A helical minibinder against a HAD superfamily hydrolase

The site on this HAD superfamily hydrolase poses a problem of mixed chemistry. Its helices present small alanines and larger hydrophobic side chains next to acids and neutral amides, so a binder has to cover nonpolar surface without leaving nearby polar groups stranded. All structures here are models, and computation rather than measurement decides whether a substitution strengthens binding, weakens it or leaves it unchanged.

Target sequence: MSVKGVIFDMDGLIFDTEQLYYAGAQAAADTFGFPYDKELYLNLLGISDEEVIMRYHELFDEKFGVDTVTAFIEAAYENTRLLFAQGKATLKPGVMELLTYLKANKIKWVIASSNQRAVIDELLEQAELTAYFSTVVSAEDVPKAKPDPAIFLAAQNLLGTKKEETLVLEDSQNGVLAAYRAEIPVIMVPDLLPPDADLKNKTVAVVSSLHEVPKFLA

Starting design: SEEERRRRAVRVARALLEAVESWLEANGENPEIRRLYNELRDLVERGAPADDIWRVIAELIAAVFQNQ

A model of the two together, with the target as the first chain:
């Protein structure tokens, strides 16, 4: 296939952000006295912020009260935002090399992220990548989160490329499922959770870093 | 707006102060945590800017985490 457009997920693919989100949530939960662990965090990966908020309220409202759960959510988020402002989020391996390759080969690209636009913009600004990613699809732009295909269909429309000429790069199960349901080829670059065999079968490839992606773009 | 950001920060700060008081009761007094608690309370009482309140919120949470 001849790839004409690439759709980038952001968290865990462009930026090493999931560790910071987990750390921020765990610290807040420990302070508020919430029973919270990494397994709980991993069960929330790849869904929208709105769904995460609903899940926290389902888990914690009865014991801790709606206002305290709201305060926990906001504290966790703002703690992580302060880490971003301090430059603690770093680029995943191969991002700059891939962007250079895409530009040299006239391949278009966009971000399609489950995050809020403000967070996406902040991370890009901190990394001095704002000029590289002029087109962004955020959670706010679509009616349903991954694994619904809406975000990747919106991104594909902005690229103006055919599905068979479009490649999604994703780190998560729900992201791979979203691309599969959009009928757009996907390469998985796992971050915190490896794929099982069924998920692998829905991908073009599973690779260890973005450094390996150019060999699929010829 | 800034006023909305400050209101959110104050709401979170008040909930956090209550949670930290419970933490101190359960785990014993800690001078660093008590100092940050007092600083946060004072910022809220005098109507400090939202960014100052959020910074101390984060510092207080980090201090509690480090003492576990």
């Amino acid at each position: 296939m001849s790839v004409k457009g690439v759709i980038f997920d952001m968290d865990g693919l462009i930026f090493d952000t999931e560790q910071l989100y987990y750390a921020g949530a765990q610290a807040a939960a420990d302070t508020f006295g919430f029973p919270y662990d990494k397994e709980l965090y991993l069960n929330l990966l790849g869904i929208s912020d709105e769904e995460v908020i609903m899940r926290y309220h389902e888990l914690f409202d009865e014991k801790f009260g709606v206002d305290t759960v709201t305060a926990f959510i906001e504290a966790a988020y703002e703690n992580t935002r302060l880490l971003f402002a301090q430059g603690k989020a770093t680029l995943k391996p191969g991002v700059m090399e891939l962007l250079t390759y895409l530009k040299a080969n006239k391949i278009k690209w966009v971000i399609a992220s489950s995050n809020q636009r403000a967070v996406i913009d902040e991370l890009l600004e901190q990394a001095e990548l704002t000029a590289y990613f002029s087109t962004v699809v955020s959670a706010e732009d679509v009616p349903k989160a991954k694994p619904d295909p809406a975000i990747f269909l919106a991104a594909q429309n902005l690229l103006g490329t055919k599905k068979e000429e479009t490649l999604v790069l994703e780190d998560s199960q729900n992201g791979v499922l979203a691309a599969y349901r959009a009928e757009i080829p996907v390469i998985m670059v796992p971050d915190l959770l490896p794929p099982d065999a069924d998920l692998k079968n829905k991908t073009v490839a599973v690779v260890s870093s973005l450094h390996e992606v150019p060999k699929f773009l010829a | 707006s800034e006023e909305e950001r400050r209101r959110r920060a104050v709401r979170v700060a008040r909930a956090l102060l209550e949670a930290v008081e419970s933490w101190l009761e359960a785990n014993g007094e800690n001078p660093e945590i008590r100092r940050l608690y007092n600083e946060l309370r004072d910022l809220v009482e005098r109507g400090a800017p939202a960014d100052d309140i959020w910074r101390v919120i984060a510092e207080l949470i980090a201090a509690v985490f480090q003492n576990q």

The 68-residue binder meets the target with its first and third helices. In helix 1, R8 and R11 form salt bridges with target E78 and E74, V12 rests on target A71, E74 and A75, and L16 and A19 cover target F32. In helix 3, W54 lies against the same glutamates, while I61, V64 and F65 meet the target stretch from A27 to T31. Substitutions are always in the binder. Each mutant is made from and compared with the reference, the best design so far, which is initially the starting design.

W54F+A62Q is expected to be a stronger binder and becomes the reference. In helix 3, the smaller ring at 54 keeps its contact with target E78 but gives up E74. Where A62 had no steady contact, glutamine hydrogen-bonds to target N79 and Q86 and lies against L82, and binder I61 now reaches target A75. Amides can both donate and accept hydrogen bonds, which makes their pairing a plausible source of the gain, although neither substitution is tested alone.

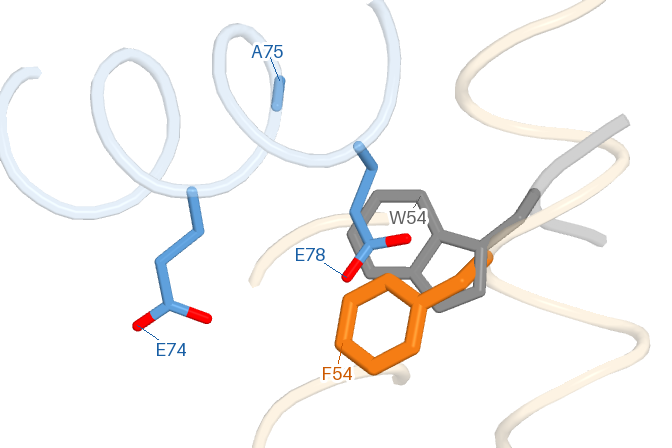
W54F beside target E74, A75 and E78, with the old side chain gray, the new one orange and target residues blue, as in all close-ups. Dashes in these pictures mark polar contacts in a single prediction; only those that persist from model to model count as bonds in the text.

V20S, in helix 1, is predicted to give a weaker binder. Valine and serine both only graze target T31, so the contacts do not explain the loss.

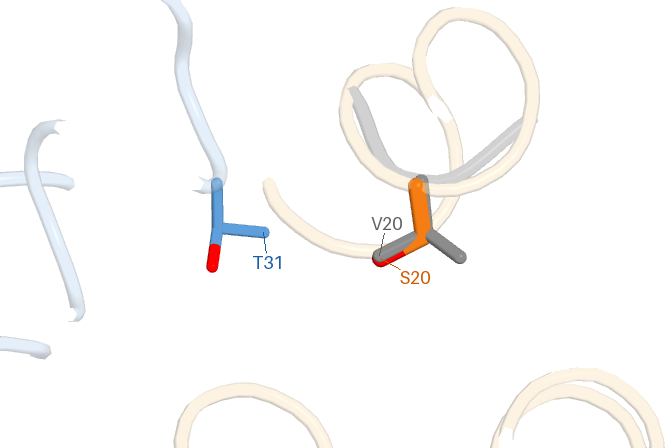
V20S beside target T31.

With L16Y, a much weaker binder is expected. Leucine covered target F32, whereas tyrosine lies against target T70 in a shifted pose. Binder I61 loses target A28 and T31, and Q62 loses its hydrogen bond to target N79. The larger, hydroxyl-bearing ring probably cannot fit where leucine sat.

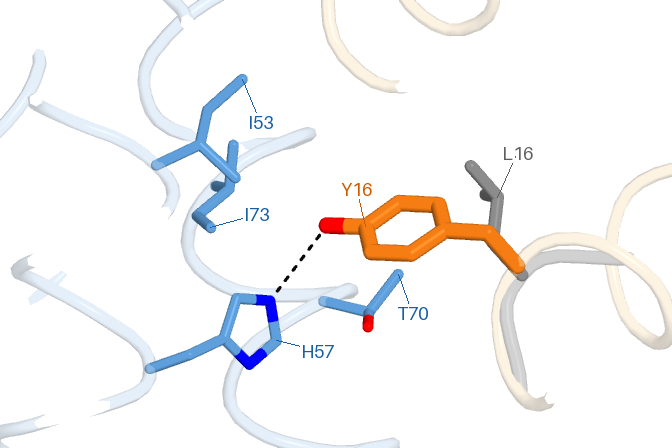
L16Y with target I53, H57, T70 and I73, the old binder laid onto the new pose.

V12R+W23N is also expected to bind far more weakly. The binder adopts a different pose, in which arginine leaves valine's place on target A71 and E74 for a salt bridge with E78 and a hydrogen bond to N79. Position 23, also in helix 1, loses its faint contact with target D30. The new polar bonds apparently do not make up for the original fit, though either substitution could be responsible.

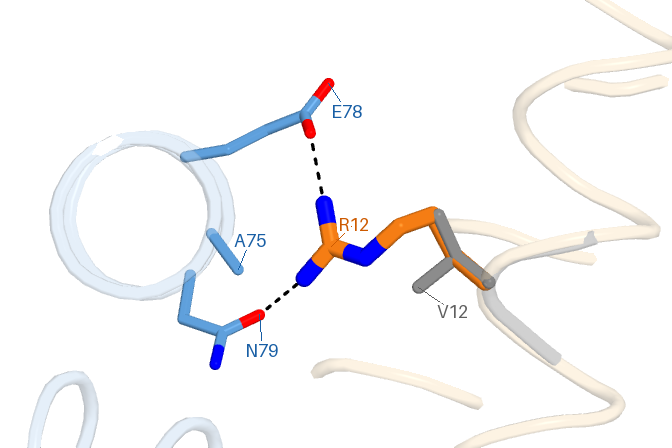
V12R with target A75, E78 and N79, the old binder laid onto the new pose.

The prediction for R5G+Q62M is a weaker binder. Glycine removes a marginal contact with target E78 and may loosen helix 1. Methionine touches target N79, but lacks glutamine's hydrogen bonds to N79 and Q86 and its contact with L82. This mutant cannot separate the two effects.

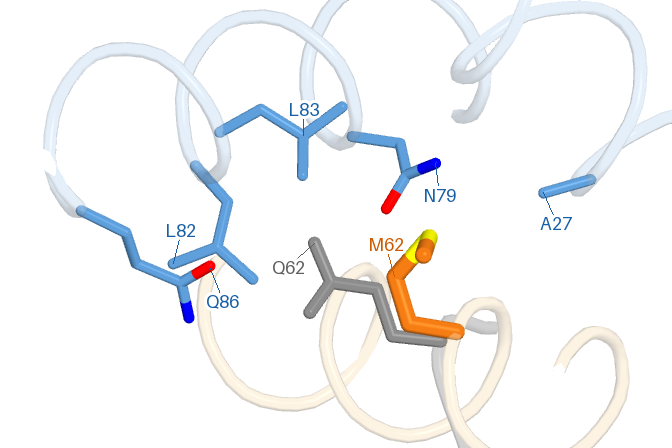
Q62M among target A27, N79, L82, L83 and Q86.

Q62E is expected to be a much weaker binder, and no reliable pose emerges. Glutamate has nearly the shape of glutamine, but it is charged and cannot donate a hydrogen bond. That probably suits it poorly to a place between target N79, Q86 and L82, not far from acidic E78.

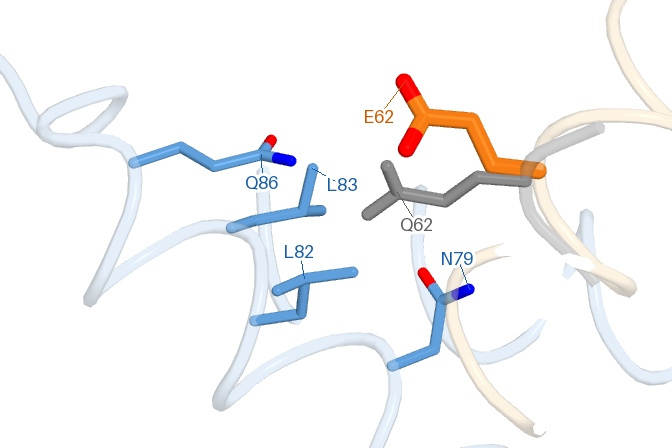
Q62E with target N79, L82, L83 and Q86.

E59L yields what is expected to be a stronger binder, and it becomes the reference. The glutamate in helix 3 only brushed target L82, whereas leucine settles against it, and binder V12 regains contact with target A75. Replacing a charge with a hydrocarbon side chain probably gives L82 better cover.

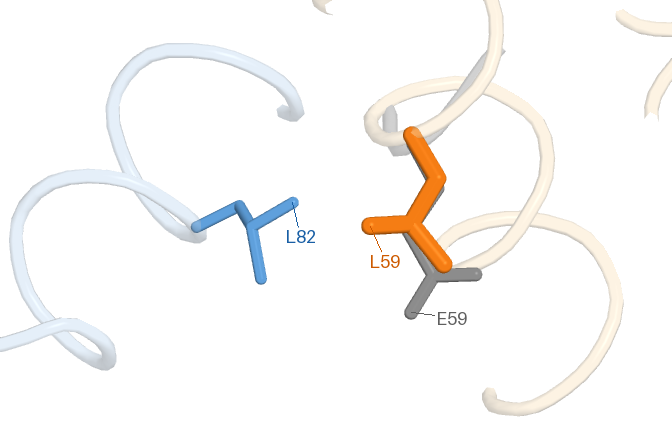
E59L beside target L82.

For F54M, the expectation is a weaker binder. Methionine still lies against target E78, but binder V12 loses target A75. A rigid ring may support this end of the interface better than a flexible chain does.

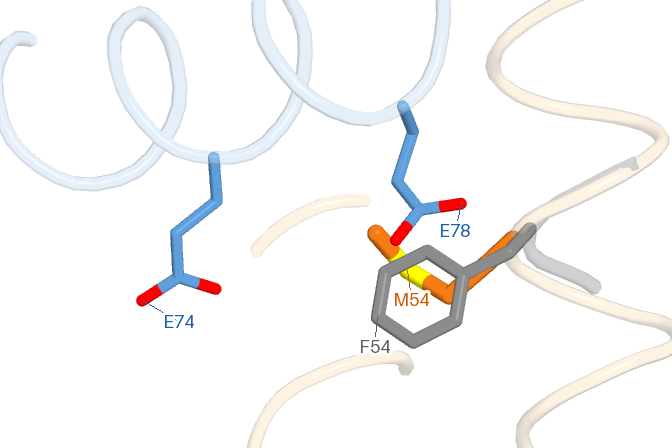
F54M beside target E74 and E78.

I61E is predicted to be a far weaker binder and cannot be placed on the target with confidence. Isoleucine sits centrally, touching target A27, A28, T31, A75 and N79. A carboxylate there would lose water without gaining a positive partner, which likely accounts for the result.

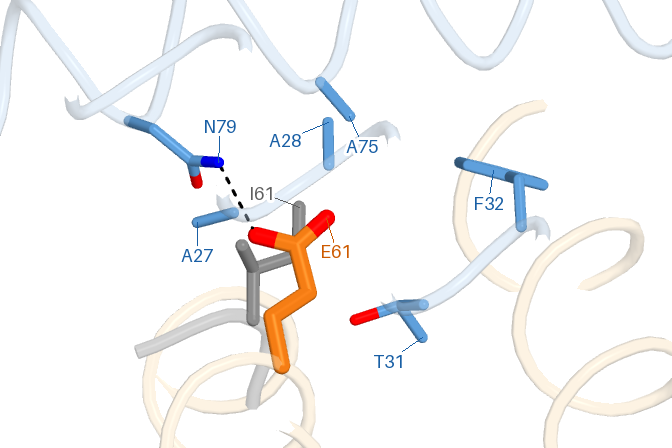
I61E among target A27, A28, T31, F32, A75 and N79.

A15F is expected to bind about as well as the reference and is not carried forward. Alanine in helix 1 lies just within reach of target F32 and A71, while phenylalanine spreads over D67, T68 and A71. The added contact brings no evident benefit, perhaps because much of that surface is polar.

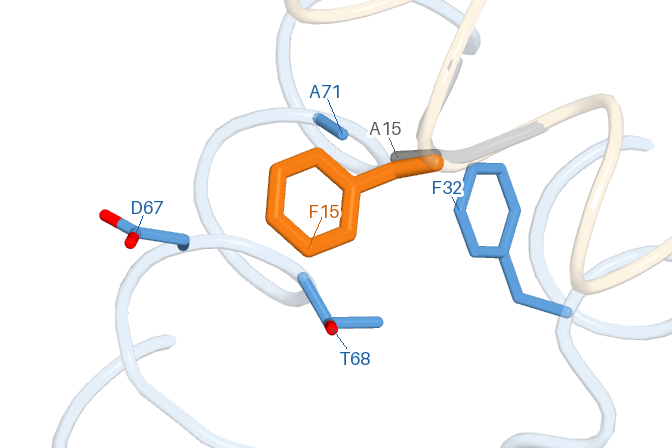
A15F with target F32, D67, T68 and A71.

A much weaker binder is expected from V12K+I57F, which has no dependable pose. Valine rested on target A71, E74 and A75, and I57 in helix 3 also met A75. A long charged chain and a bulky ring could each disrupt the close approach to these alanines.

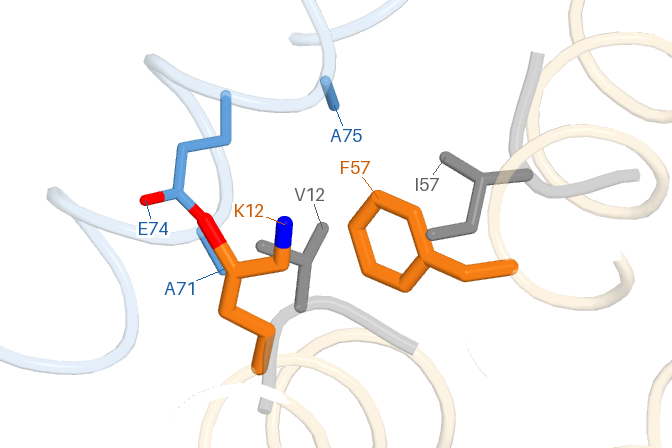
V12K and I57F with target A71, E74 and A75.

W23H+Q62R is likewise predicted to be much weaker. Histidine loses tryptophan's light contact with target D30 and T31. Arginine keeps a hydrogen bond to target N79 and reaches L83, but gives up Q86 and L82. Binder R5 gains a salt bridge with target E78, while I57 loses target A75 and Q68 loses target D30. Arginine may be too long to bridge the amides, though its effect is not isolated.

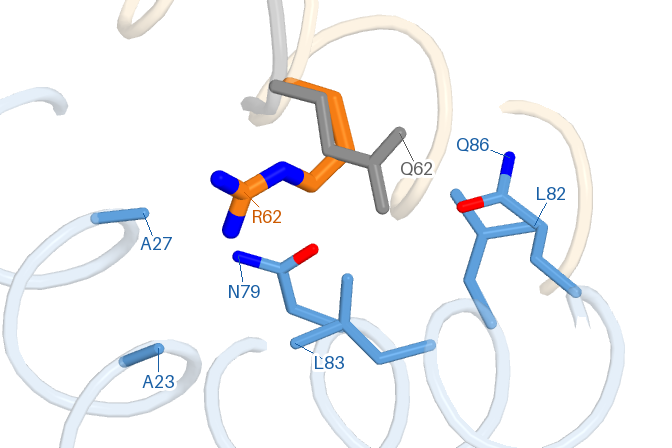
Q62R among target A23, A27, N79, L82, L83 and Q86.

L16A+Y37R is expected to be a weaker binder. Alanine scarcely reaches target F32, although binder A15 now rests on it. Binder I57 loses target A75, and Q68 loses its hydrogen bond to target D30. Position 37, in helix 2, has no steady target contact either way, so poorer cover of F32 is the more direct explanation, but an effect on the binder's fold remains possible.

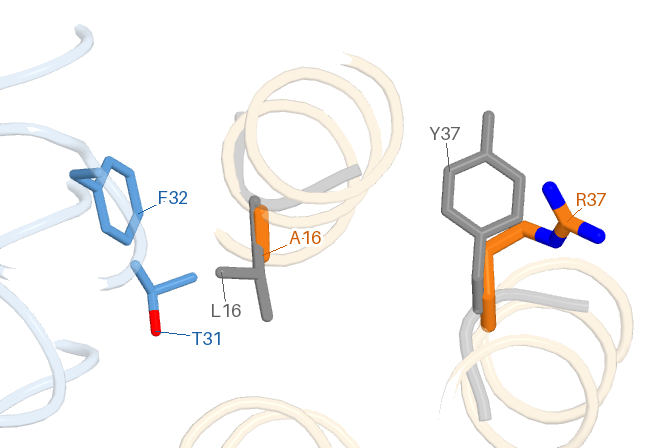
L16A and Y37R, with target T31 and F32.

Q62M on its own also gives a predicted weaker binder. Methionine again touches only target N79, and binder V12 and I57 both lose target A75, despite a new salt bridge from R5 to target E78. The substitution is thus unfavorable without R5G, which supports a role for glutamine's hydrogen bonds.

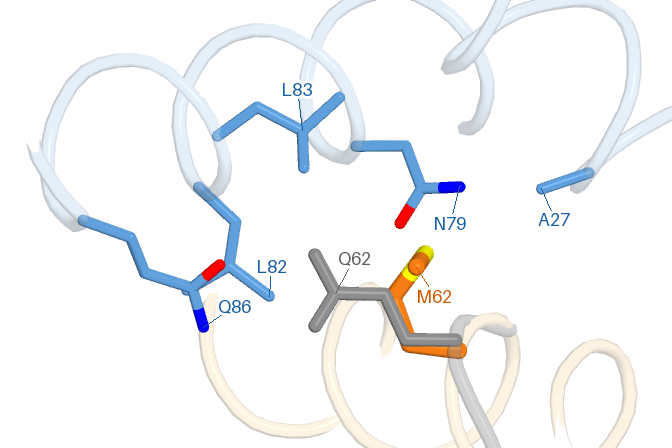
Q62M with target A27, N79, L82, L83 and Q86.

The mutant I57V+F65A is expected to be a stronger binder and takes over as the reference. Valine keeps the contact with target A75, while alanine largely withdraws from target A27. Binder R5 pairs with target E78, R8 lies along target E74, and A58 meets target N79. In exchange, Q62 loses target L82 and Q68 leaves target D30. Smaller side chains may let helix 3 seat more favorably, but neither substitution can be credited individually.

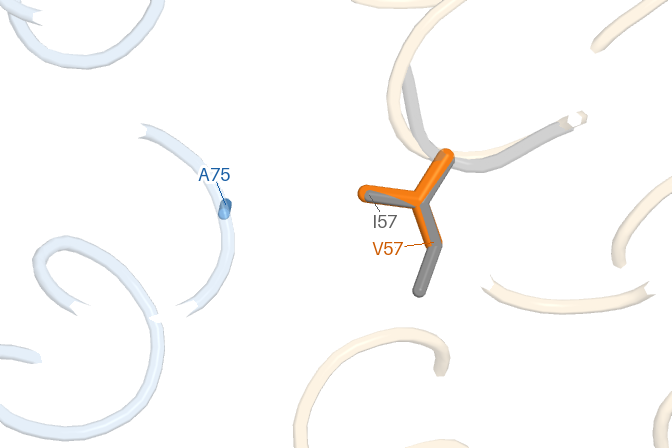
I57V beside target A75.

With A58S+Q62H, the binder is expected to be far weaker. Alanine lay against target N79 and L82, and serine keeps L82 while hydrogen-bonding to the backbone of E78 and N79. Histidine, however, makes no steady contact, so the bonds to target N79 and Q86 disappear. Binder V57 and I61 lose target A75, and L59 loses target L82. These losses appear to outweigh serine's bonds and the renewed contacts of binder A65 and Q68 with target A27 and D30.

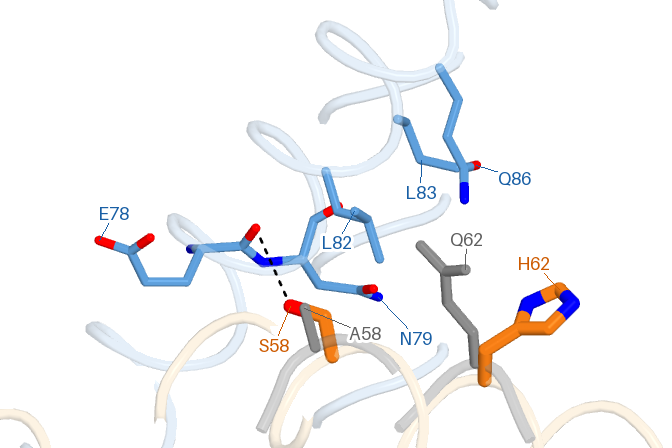
A58S and Q62H with target E78, N79, L82, L83 and Q86.

R8Y+Q62F is predicted to be a much weaker binder as well. Tyrosine trades the salt bridge with target E74 for a hydrogen bond and also touches T70. Phenylalanine covers target A27, N79, L82 and L83 but cannot reproduce glutamine's hydrogen bonds. Binder F54 and A65 gain target E74 and A27, while V12 loses target A75. Broader packing seems not to replace the lost polar pairings, whichever matters more.

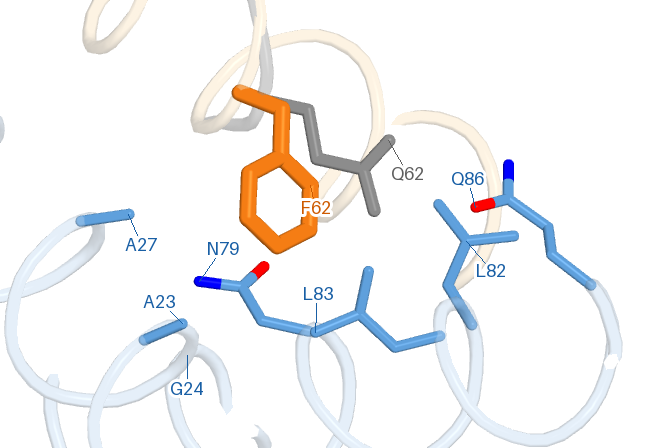
Q62F among target A23, G24, A27, N79, L82, L83 and Q86.

For V12N+A19Q, a far weaker binder is expected, and the pose is unresolved. Both substitutions put amides on the nonpolar face of helix 1, where valine met target A71, E74 and A75 and alanine met target F32. Burying either amide without a partner would probably be costly.

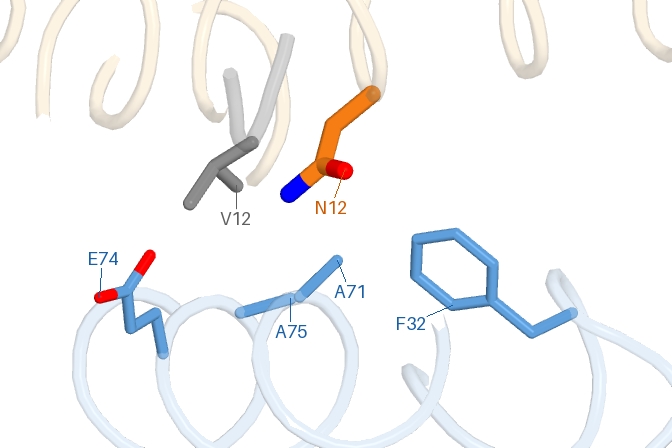
V12N with target F32, A71, E74 and A75.

The best design overall carries W54F+I57V+E59L+A62Q+F65A. Its interface is modelled with confidence, and it is expected to be a much stronger binder than the starting design.

Final design: SEEERRRRAVRVARALLEAVESWLEANGENPEIRRLYNELRDLVERGAPADDIFRVVALLIQAVAQNQ

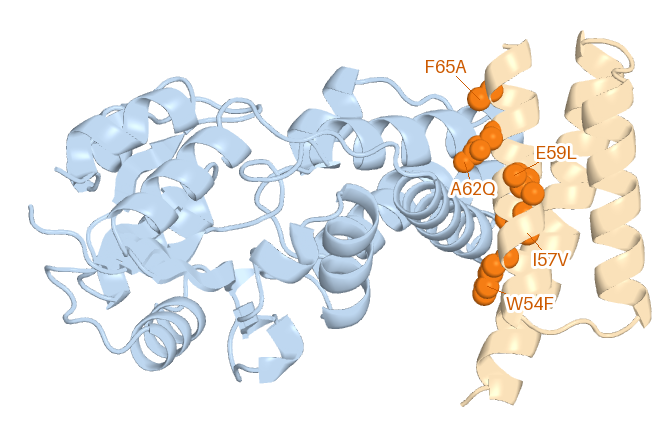
The whole final complex, with the target pale blue, the binder pale orange and the side chains that differ from the start as orange spheres.

For this target, the predictions favor a compact nonpolar center with matched polar groups around it. Binder I61 covers target A27, A28, A75 and N79, with small hydrophobic side chains at 12 and 57 meeting target A75. L16 and A19 cover target F32, A58 and L59 cover target L82, and V64 rests on target T31. Position 54 favors phenylalanine over methionine against target E78, and position 65 need not be large. At the edges, arginines at 5 and 8 pair with target E78 and E74, while glutamine at 62 bridges target N79 and Q86, and every mutant that replaces it fares worse. The predictions argue against an acid at 61 or 62, tyrosine at 16 and serine at 20. On the evidence of paired substitutions only, they also disfavor polar or charged side chains at 12 and 19, alanine at 16 and a bulky ring at 57.